# Fitting an antibody to a mixed surface on an ATP synthase subunit

A site that mixes exposed hydrophobic side chains with charged ones poses an awkward chemical problem: a binder has to cover the greasy parts without stripping water from charges it cannot pair. The strands and loops of this target, an ATP synthase F1 complex delta/epsilon subunit N-terminal domain-containing protein from the Parcubacteria group, presented such a surface to an antibody Fv.

Target sequence: MQRELKIVGNQTLTVIVRGRNVEYYNGKAKAVSSTNNKGVFDILPRHTHFISLIQNGITIHKTDASTQDIKFSNAILKVKDDIVEVYIGMERKK

Starting Fv: VH: EVTLKESGPALVKPTQTLTLTCTFSGFSLSTYVISVGWIRQPPGKALEWLANIYYNDGKDYNPSLKNRLTISKDTSKNQVVLTMTNMDPVDTATYYCARLPMFEFDVWGQGTMVTVSS VL: DIQMTQSPSSLSASVGDRVTITCLASEDILIILAWYQQKPGKAPKLLIYAASNLQSGVPSRFSGSGSGTDYTLTISSLQPEDFATYYCQQGNGFPWTFGGGTKVEIK

Computed backbone of the complex, before any changes:
């Protein structure tokens, strides 16, 4: 697990944060950081399929070297073909 | 109101290519981050996932059928097309298209029965 | 492939009964599980998504629970219109797969 992010190259991710009927974010990024049950992790550009339950939000590492945090308690993160999708609104009902 | 409707031949001979069209309304593949999938159900049997086409033109296919399936879309016509080559009697099923918001199919077409027989 | 083992394959129950249907995944599916109801001659209807979220327009007597590999659909008070076959579906790994179904008969 990495707390420091080394961003190399000029490849980018497309990051989409959404619910079932709404888009909260859509933009390019060099990396995305988040947390799952095994700890903090980073997503870099590559051809990897990955799905995880995530918690406490995401950090988007933008192409201009700035960061943006999007906060939520729980979501599903899916990575495929350099697209990172975050599905918010996964709440259990009692 | 969201609707989907499957269209295509009811009868196909073995070895022929099946082409099914899903025509939908009440949503768009270009503006709502919503995708479409295809599922089939042989008579009296469980459902089998076939393919998805995503709002961003990504595609996923059932690996057991990937050499036989092609999925495409025409966003301007609100249509998705599934093509399945080399049809066999075991492919006899009701074929459904369905709206795919995330990992689940929330609105289904009525289905179209396709019989593969000589 | 992720196998979805659904039990029981069929059941009979009376109106008002609590009905429980289980779905066991062959590996962790991270709550990416849906439940569908299918009546004869009709398309499936989504009931529950992401293990526990009730689809809009579905009666509150339906609920879902579970995590990891073990998932449950509960009907708290069975109604005559609940006669149907119920399917679970995982969306965690390709191919996406369905359970074999549970036929619920009202007596």
């Amino acid at each position: 697990m990495q707390r420091e992010l080394k961003i190399v190259g000029n490849q980018t991710l497309t990051v989409i944060v959404r619910g079932r009927n709404v888009e909260y974010y859509n933009g390019k990024a060099k990396a995305v950081s988040s947390t799952n049950n095994k700890g903090v992790f980073d997503i870099l550009p590559r051809h990897t399929h990955f799905i995880s339950l995530i918690q406490n939000g995401i950090t988007i590492h933008k192409t201009d070297a700035s960061t943006q945090d999007i906060k939520f308690s729980n979501a599903i993160l899916k990575v495929k073909d350099d697209i990172v999708e975050v599905y918010i609104g996964m709440e259990r009902k009692k | 109101e969201v609707t989907l409707k499957e269209s295509g031949p009811a009868l196909v001979k073995p070895t022929q290519t099946l082409t099914l069209t899903c025509t939908f309304s009440g949503f768009s593949l270009s503006t709502y981050v919503i995708s479409v999938g295809w599922i089939r159900q042989p008579p009296g049997k469980a459902l089998e996932w076939l393919a998805n086409i995503y709002y961003n033109d990504g595609k996923d296919y059932n690996p057991s059928l990937k050499n036989r399936l092609t999925i495409s879309k025409d966003t301007s016509k609100n249509q998705v097309v599934l093509t399945m080559t080399n049809m066999d009697p075991v492919d006899t099923a009701t074929y459904y298209c369905a709206r795919l918001p995330m990992f689940e199919f929330d609105v289904w077409g009525q289905g179209t029965m396709v019989t593969v027989s000589s | 492939d992720i196998q979805m083992t659904q039990s029981p394959s069929s059941l009979s129950a009376s109106v008002g009964d609590r009905v429980t249907i289980t779905c066991l995944a062959s590996e962790d599916i991270l709550i990416i599980l849906a439940w569908y109801q299918q009546k004869p001659g009709k398309a499936p209807k989504l009931l529950i998504y992401a293990a526990s979220n009730l689809q809009s327009g579905v009666p509150s007597r339906f609920s879902g629970s579970g995590s990891g590999t073990d998932y449950t659909l509960t009907i708290s008070s069975l109604q005559p219109e609940d006669f149907a076959t119920y399917y679970c579906q995982q969306g965690n790994g390709f191919p996406w797969t369905f359970g074999g179904g549970t036929k619920v008969e009202i007596k």

Every structure and every effect on binding described here was predicted by computer, and none was measured. Residues are numbered sequentially along each chain, without an antibody numbering scheme. Each candidate carried one substitution and was compared with the incumbent, the best design up to that point.

## Around target R18

The first candidate carried heavy-chain V33G, in CDR-H1. The valine lay against target R18 and also formed a backbone hydrogen bond with it. The candidate ranked far worse than the starting design, and no reliable binding mode emerged. Glycine keeps the backbone groups, so the likely costs were lost side-chain packing and a more flexible loop.

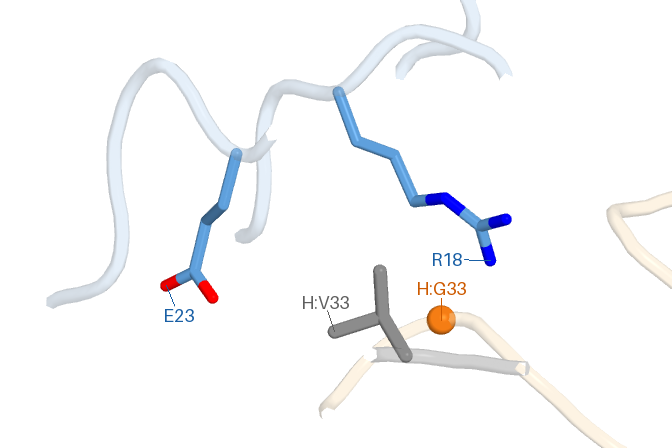
Heavy-chain V33G is overlaid on the incumbent's pose, with the old side chain in gray, the new residue in orange and target R18 and E23 in blue. Dashes in these pictures mark polar contacts in a single prediction; the text follows the consensus of the predictions, so the two can differ.

Heavy-chain P101Q replaced a CDR-H3 proline that also made a backbone hydrogen bond to target R18. The modelled interaction became far weaker, and the Fv could not be placed with confidence. Proline restricts backbone rotation and may have held the loop in the shape that this bond required.

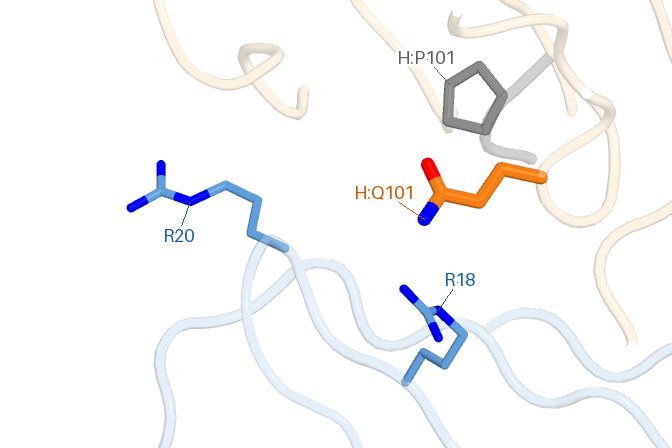
Heavy-chain P101Q is shown beside target R18 and R20.

## CDR-L2, CDR-H2 and the adjoining framework

Light-chain L54I altered a CDR-L2 residue that had no consistent contact with the target. The ranking was essentially unchanged, so the starting design remained the incumbent. Isoleucine found no lasting partner either, and a swap between similar side chains outside the contact surface probably disturbed little.

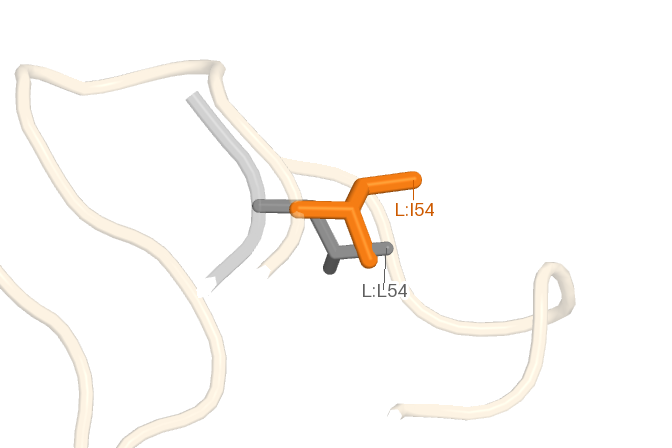
Light-chain L54I is shown with no target residue near enough to draw.

In CDR-H2, heavy-chain Y55L replaced a tyrosine that only grazed target I16, R18 and E85. This candidate underperformed heavily in silico and yielded no dependable complex. Such faint contacts did not readily explain so large a loss, although leucine may have been a poor match for the space the tyrosine filled.

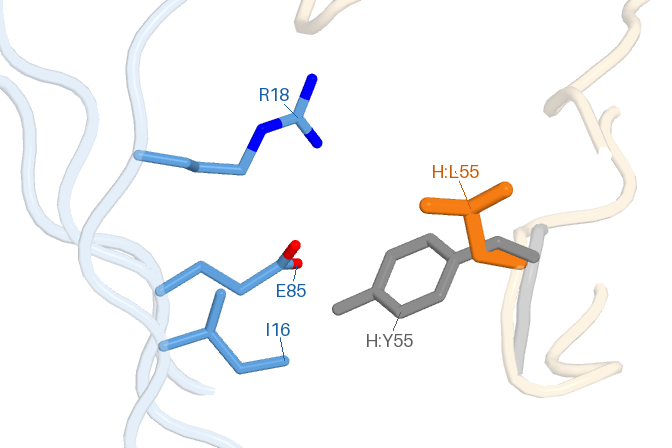
Heavy-chain Y55L is superimposed on the incumbent's pose near target I16, R18 and E85.

Next door, heavy-chain N56D changed an asparagine that lightly brushed target I83. It ranked far worse, with its position on the target left uncertain. Aspartate has almost the same shape as asparagine, which suggested that the cause was the added negative charge or the loss of the amide's hydrogen-bond donor.

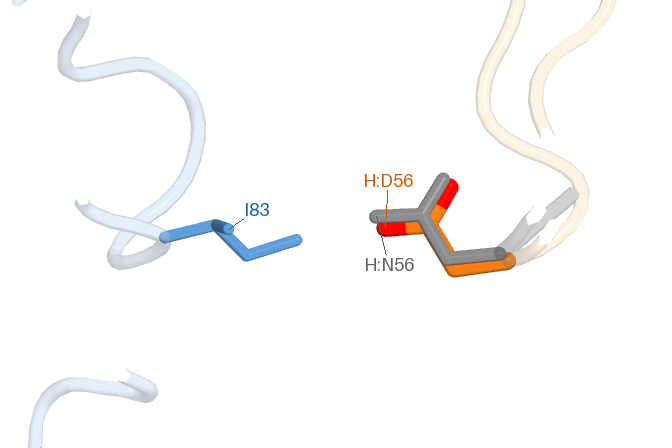
Heavy-chain N56D is laid onto the incumbent's pose beside target I83.

Light-chain Y49N changed a framework tyrosine that rested against target R20 and M90. The modelled interaction weakened sharply, and no trustworthy arrangement was predicted. An aromatic ring offers a broad face to both arginine and methionine, and a short amide probably could not replace it.

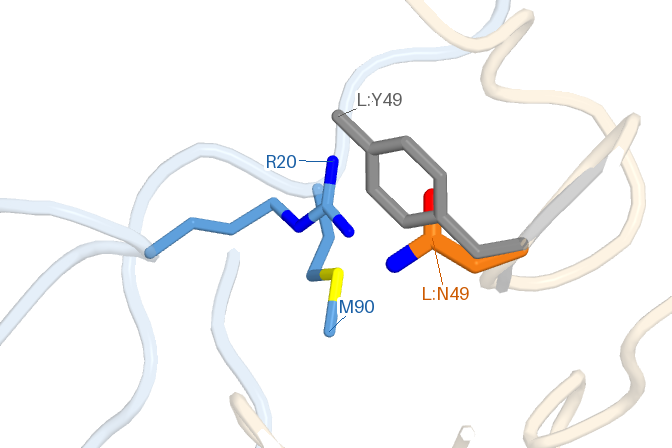
Light-chain Y49N is overlaid on the incumbent's pose with target R20 and M90.

Heavy-chain Y55T returned to the tyrosine that skimmed target I16, R18 and E85. The candidate ranked far below the incumbent and had no well-defined binding mode. Threonine has a hydroxyl too, but its short, branched side chain presumably could not supply the reach or surface of tyrosine.

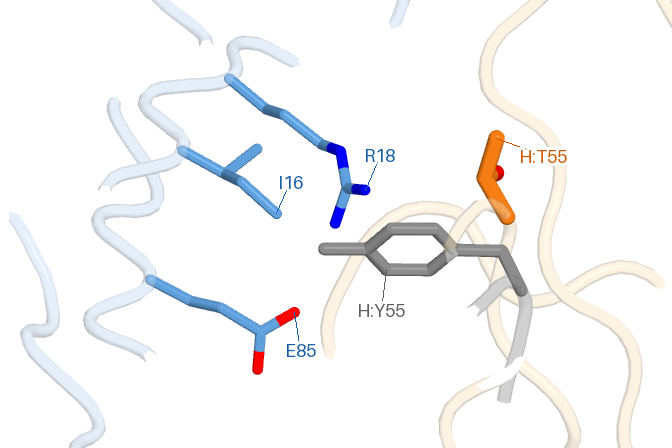
Heavy-chain Y55T appears with target I16, R18 and E85.

## Around target R20

Light-chain Q55V replaced a CDR-L2 glutamine that was hydrogen-bonded to target R20. It underperformed by a wide margin in silico, leaving no contacts that could be trusted. Valine's side chain cannot accept a hydrogen bond, and its branching near the backbone may also have disturbed its neighbours.

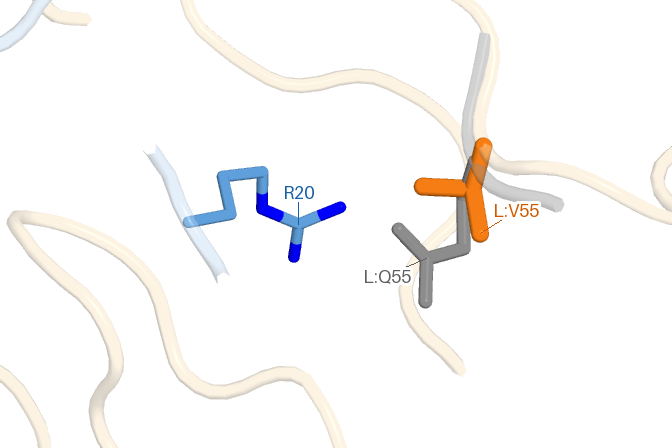
Light-chain Q55V is superimposed on the incumbent's pose next to target R20.

Heavy-chain E104S, in CDR-H3, changed a glutamate that formed a salt bridge with the same target arginine. The ranking was far worse, and the prediction did not settle on a complex. Serine is short and neutral, so the loss of charge pairing was the simplest explanation. Heavy-chain D106, which also paired with target R20 in the incumbent, apparently could not compensate.

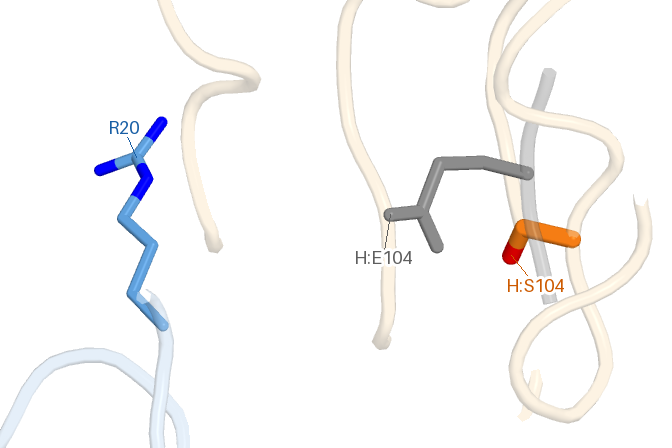
Heavy-chain E104S is shown with target R20.

## The target's strands

Light-chain L30M altered a CDR-L1 leucine that sat against target I51. The modelled interaction got weaker, though less drastically than in the preceding candidate, and the new contacts were uncertain. Methionine is also hydrophobic, but its flexible, unbranched chain may have fitted less snugly.

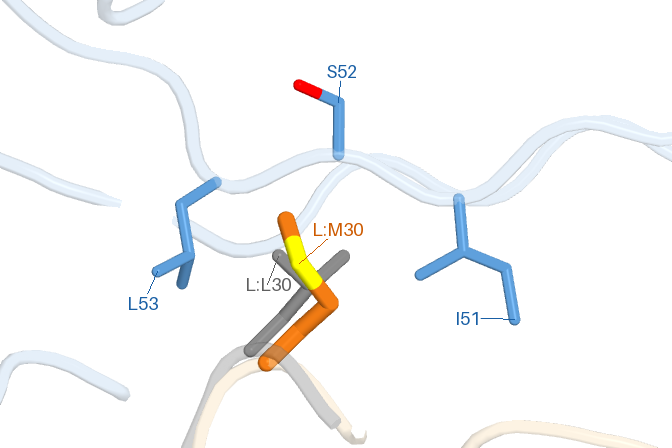
Light-chain L30M appears alongside target I51, S52 and L53.

Heavy-chain Y55A put a methyl group in place of the side chain that bordered target I16, R18 and E85. It ranked far worse and gave no credible docked structure. Leucine, threonine and alanine differ in size and polarity, yet all lack an aromatic ring, which was plausibly their shared defect.

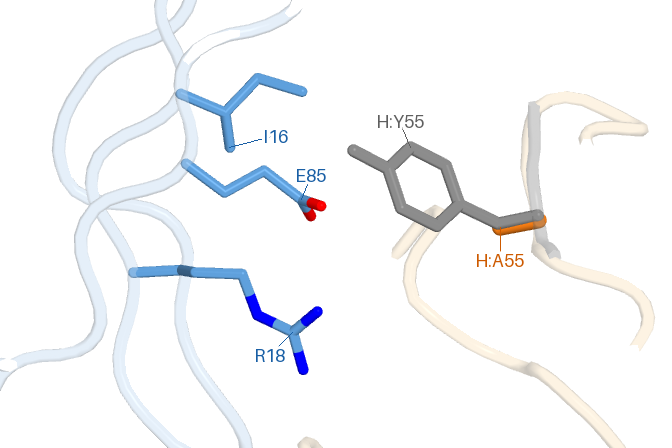
Heavy-chain Y55A is laid onto the incumbent's pose with target I16, R18 and E85.

Heavy-chain F103W enlarged the CDR-H3 ring that nestled against target I76 and Y87. In silico, the candidate underperformed severely, and its placement was unreliable. Tryptophan preserves aromatic character, so its extra bulk or its polar ring nitrogen was probably at odds with this patch.

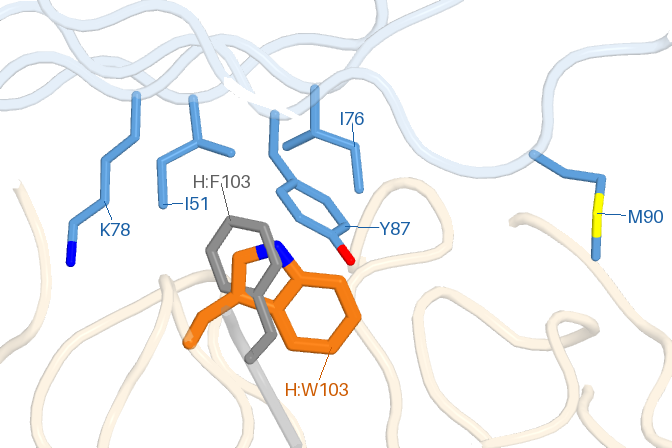
Heavy-chain F103W is shown among target I51, I76, K78, Y87 and M90.

## Between target R20 and Y87

Heavy-chain M102Y replaced the CDR-H3 methionine that lay against target R20 and Y87. The candidate ranked better than the starting design and became the incumbent. Tyrosine kept those contacts, extended its packing to target R18 and G19, and hydrogen-bonded to the backbone of target R18 and I88. The gain probably came from combining a broad, rigid ring with a hydroxyl able to engage the target's main chain.

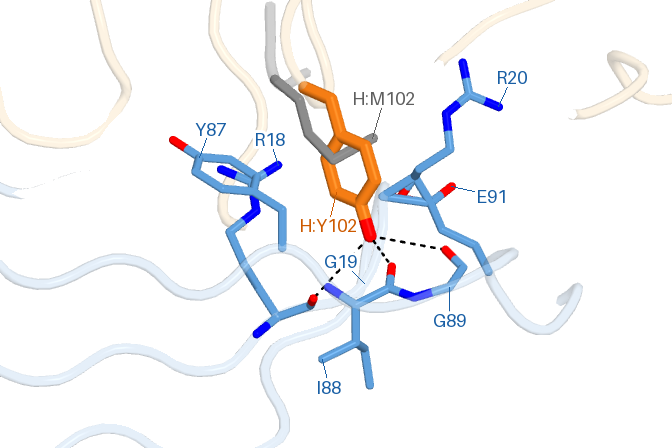
Heavy-chain M102Y is shown with target residues including R18, G19, R20, Y87 and I88.

Heavy-chain Y102D then exchanged that tyrosine, with its contacts to target R18, G19, R20, Y87 and I88, for an acid. The modelled interaction became far weaker, and no convincing complex remained. Nearby arginines can make a negative charge look attractive, but this position seemed to need the length and packing surface that methionine and tyrosine provided.

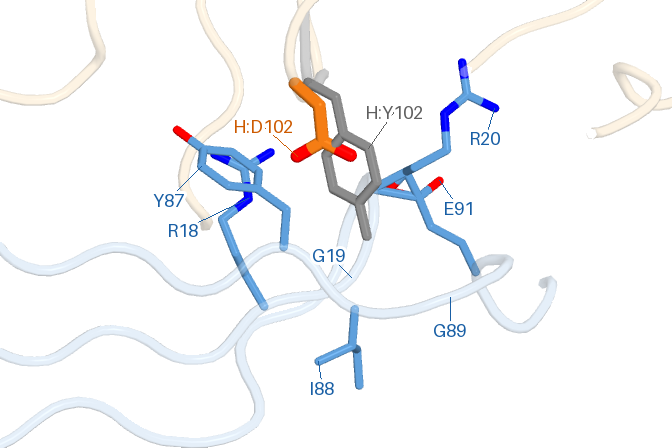
Heavy-chain Y102D is overlaid on the incumbent's pose near target R18, G19, R20, Y87 and I88.

## CDR-H2 beside target I83 and I16

Heavy-chain N56S, made with M102Y in place, shortened the asparagine that brushed target I83. It ranked worse. Serine kept that faint contact, but others disappeared: heavy-chain I34 no longer met target N21, heavy-chain Y55 lost a hydrogen bond to target E85, and heavy-chain Y102 stopped packing against target R18. Together with the aspartate result, this suggested that asparagine helped to position the surrounding loops.

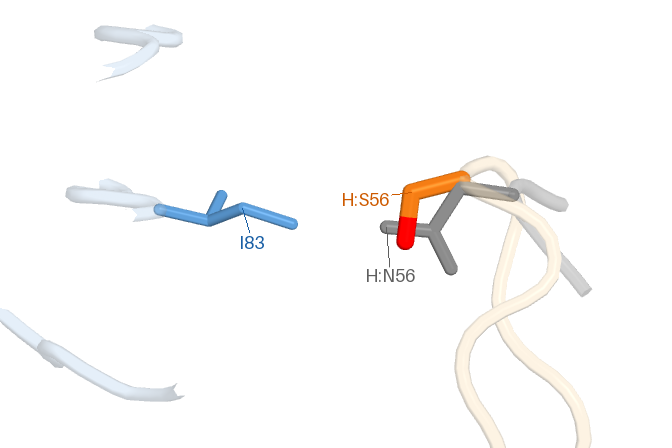
Heavy-chain N56S appears beside target I83.

Heavy-chain Y55F removed the hydroxyl from a tyrosine that, in this incumbent, leaned on target I16 and hydrogen-bonded to target E85. The candidate outperformed the incumbent in silico, and Y55F was carried forward with M102Y. Phenylalanine stayed against target I16 without the hydrogen bond, while elsewhere light-chain S52 gained a contact with target K93.

Across the variants at this position, the ring appeared to be the useful part. A hydroxyl must shed water to enter an interface, and its hydrogen bond may not have repaid that cost.

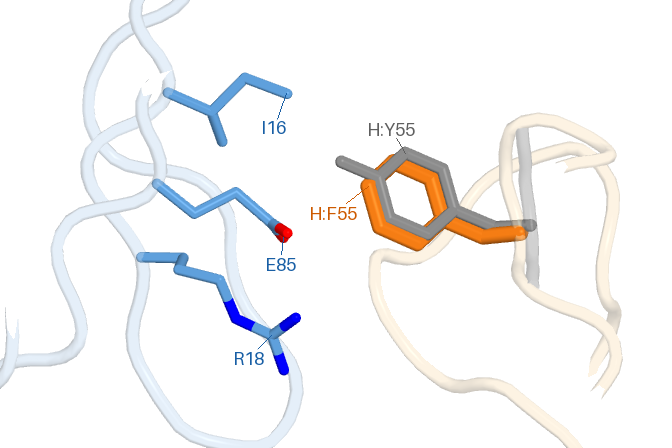
Heavy-chain Y55F is shown with target I16, R18 and E85.

## CDR-H3 and the light chain at target R20

Heavy-chain E104D shortened the acid paired with target R20 by one methylene group. The modelled interaction got stronger, and this candidate took over as the incumbent. Aspartate retained the salt bridge, although light-chain Q55 lost its hydrogen bond to the same arginine. Unlike serine, aspartate preserved the charge, and its shorter chain may have held it with less flexibility. The result also suggested that the earlier Q55V penalty involved more than a missing hydrogen bond.

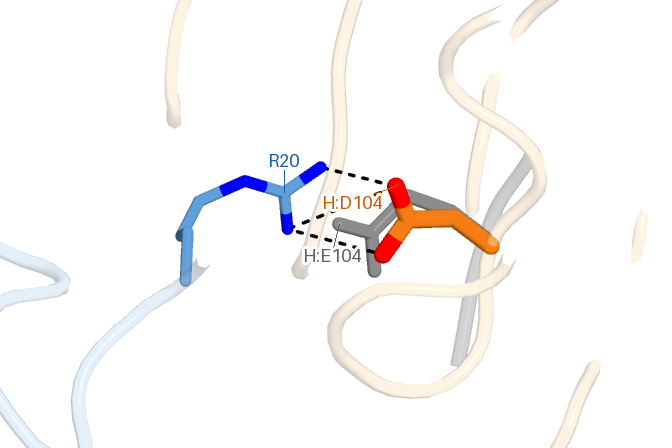
Heavy-chain E104D appears next to target R20.

Light-chain Y49D put an acid in place of the framework ring that still rested on target R20. It ranked far worse, and its binding mode could not be established. As with asparagine, the missing aromatic face was the likely cause, and another carboxylate near the CDR-H3 acids may have added repulsion.

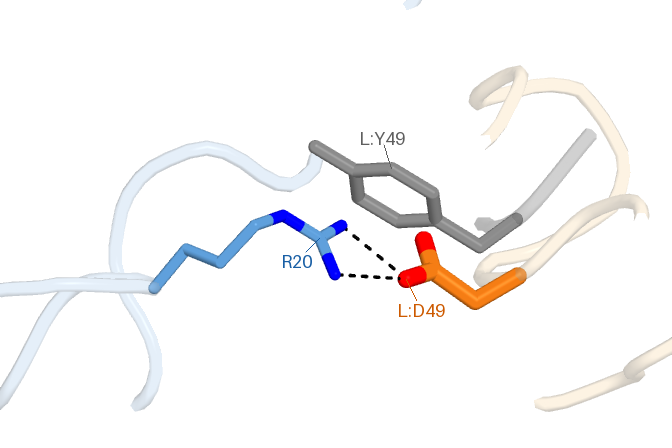
Light-chain Y49D is superimposed on the incumbent's pose beside target R20.

## The whole interface

The best design overall carried heavy-chain Y55F/M102Y/E104D with an unchanged light chain. It ranked far better than the starting design, and its interface was predicted with confidence.

Final Fv: VH: EVTLKESGPALVKPTQTLTLTCTFSGFSLSTYVISVGWIRQPPGKALEWLANIYFNDGKDYNPSLKNRLTISKDTSKNQVVLTMTNMDPVDTATYYCARLPYFDFDVWGQGTMVTVSS VL: DIQMTQSPSSLSASVGDRVTITCLASEDILIILAWYQQKPGKAPKLLIYAASNLQSGVPSRFSGSGSGTDYTLTISSLQPEDFATYYCQQGNGFPWTFGGGTKVEIK

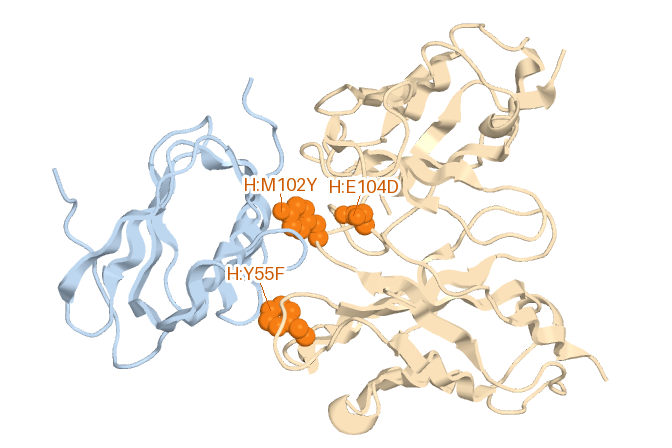
The final complex is shown with the target in pale blue, the Fv in pale orange and the side chains that differ from the start as orange spheres.

The predictions favored a binder that surrounded target R18 and R20 with complementary chemistry. Heavy-chain V33 and P101 made backbone hydrogen bonds to target R18, while target R20 took an acid at heavy-chain 104, preferably aspartate, and a ring at light-chain Y49. Tyrosine was the best residue tried at heavy-chain 102. In the final complex it covered target G19, R20, Y87 and M90, and its hydrogen bonds now went to the backbone of target R20 and I88.

Along the strands, the predictions favored closely sized hydrophobic side chains: phenylalanine at heavy-chain 103 against target I76, K78 and Y87, phenylalanine at heavy-chain 55 against target I16 and E85, and leucine at light-chain 30 against target I51 and L53. Light-chain I31 and I32 added packing, and heavy-chain D60 paired with target K80, though these positions were never varied.

The predictions disfavored trading interface rings for smaller side chains, enlarging heavy-chain F103 to tryptophan, neutralizing heavy-chain 104, and putting more flexible residues at heavy-chain V33 or P101. They also favored keeping heavy-chain N56 and light-chain Q55, despite their modest direct contacts. Acids fared poorly as replacements for rings, even beside an arginine, so the preferred pattern kept negative charge at the established salt bridges and aromatic surface beside it.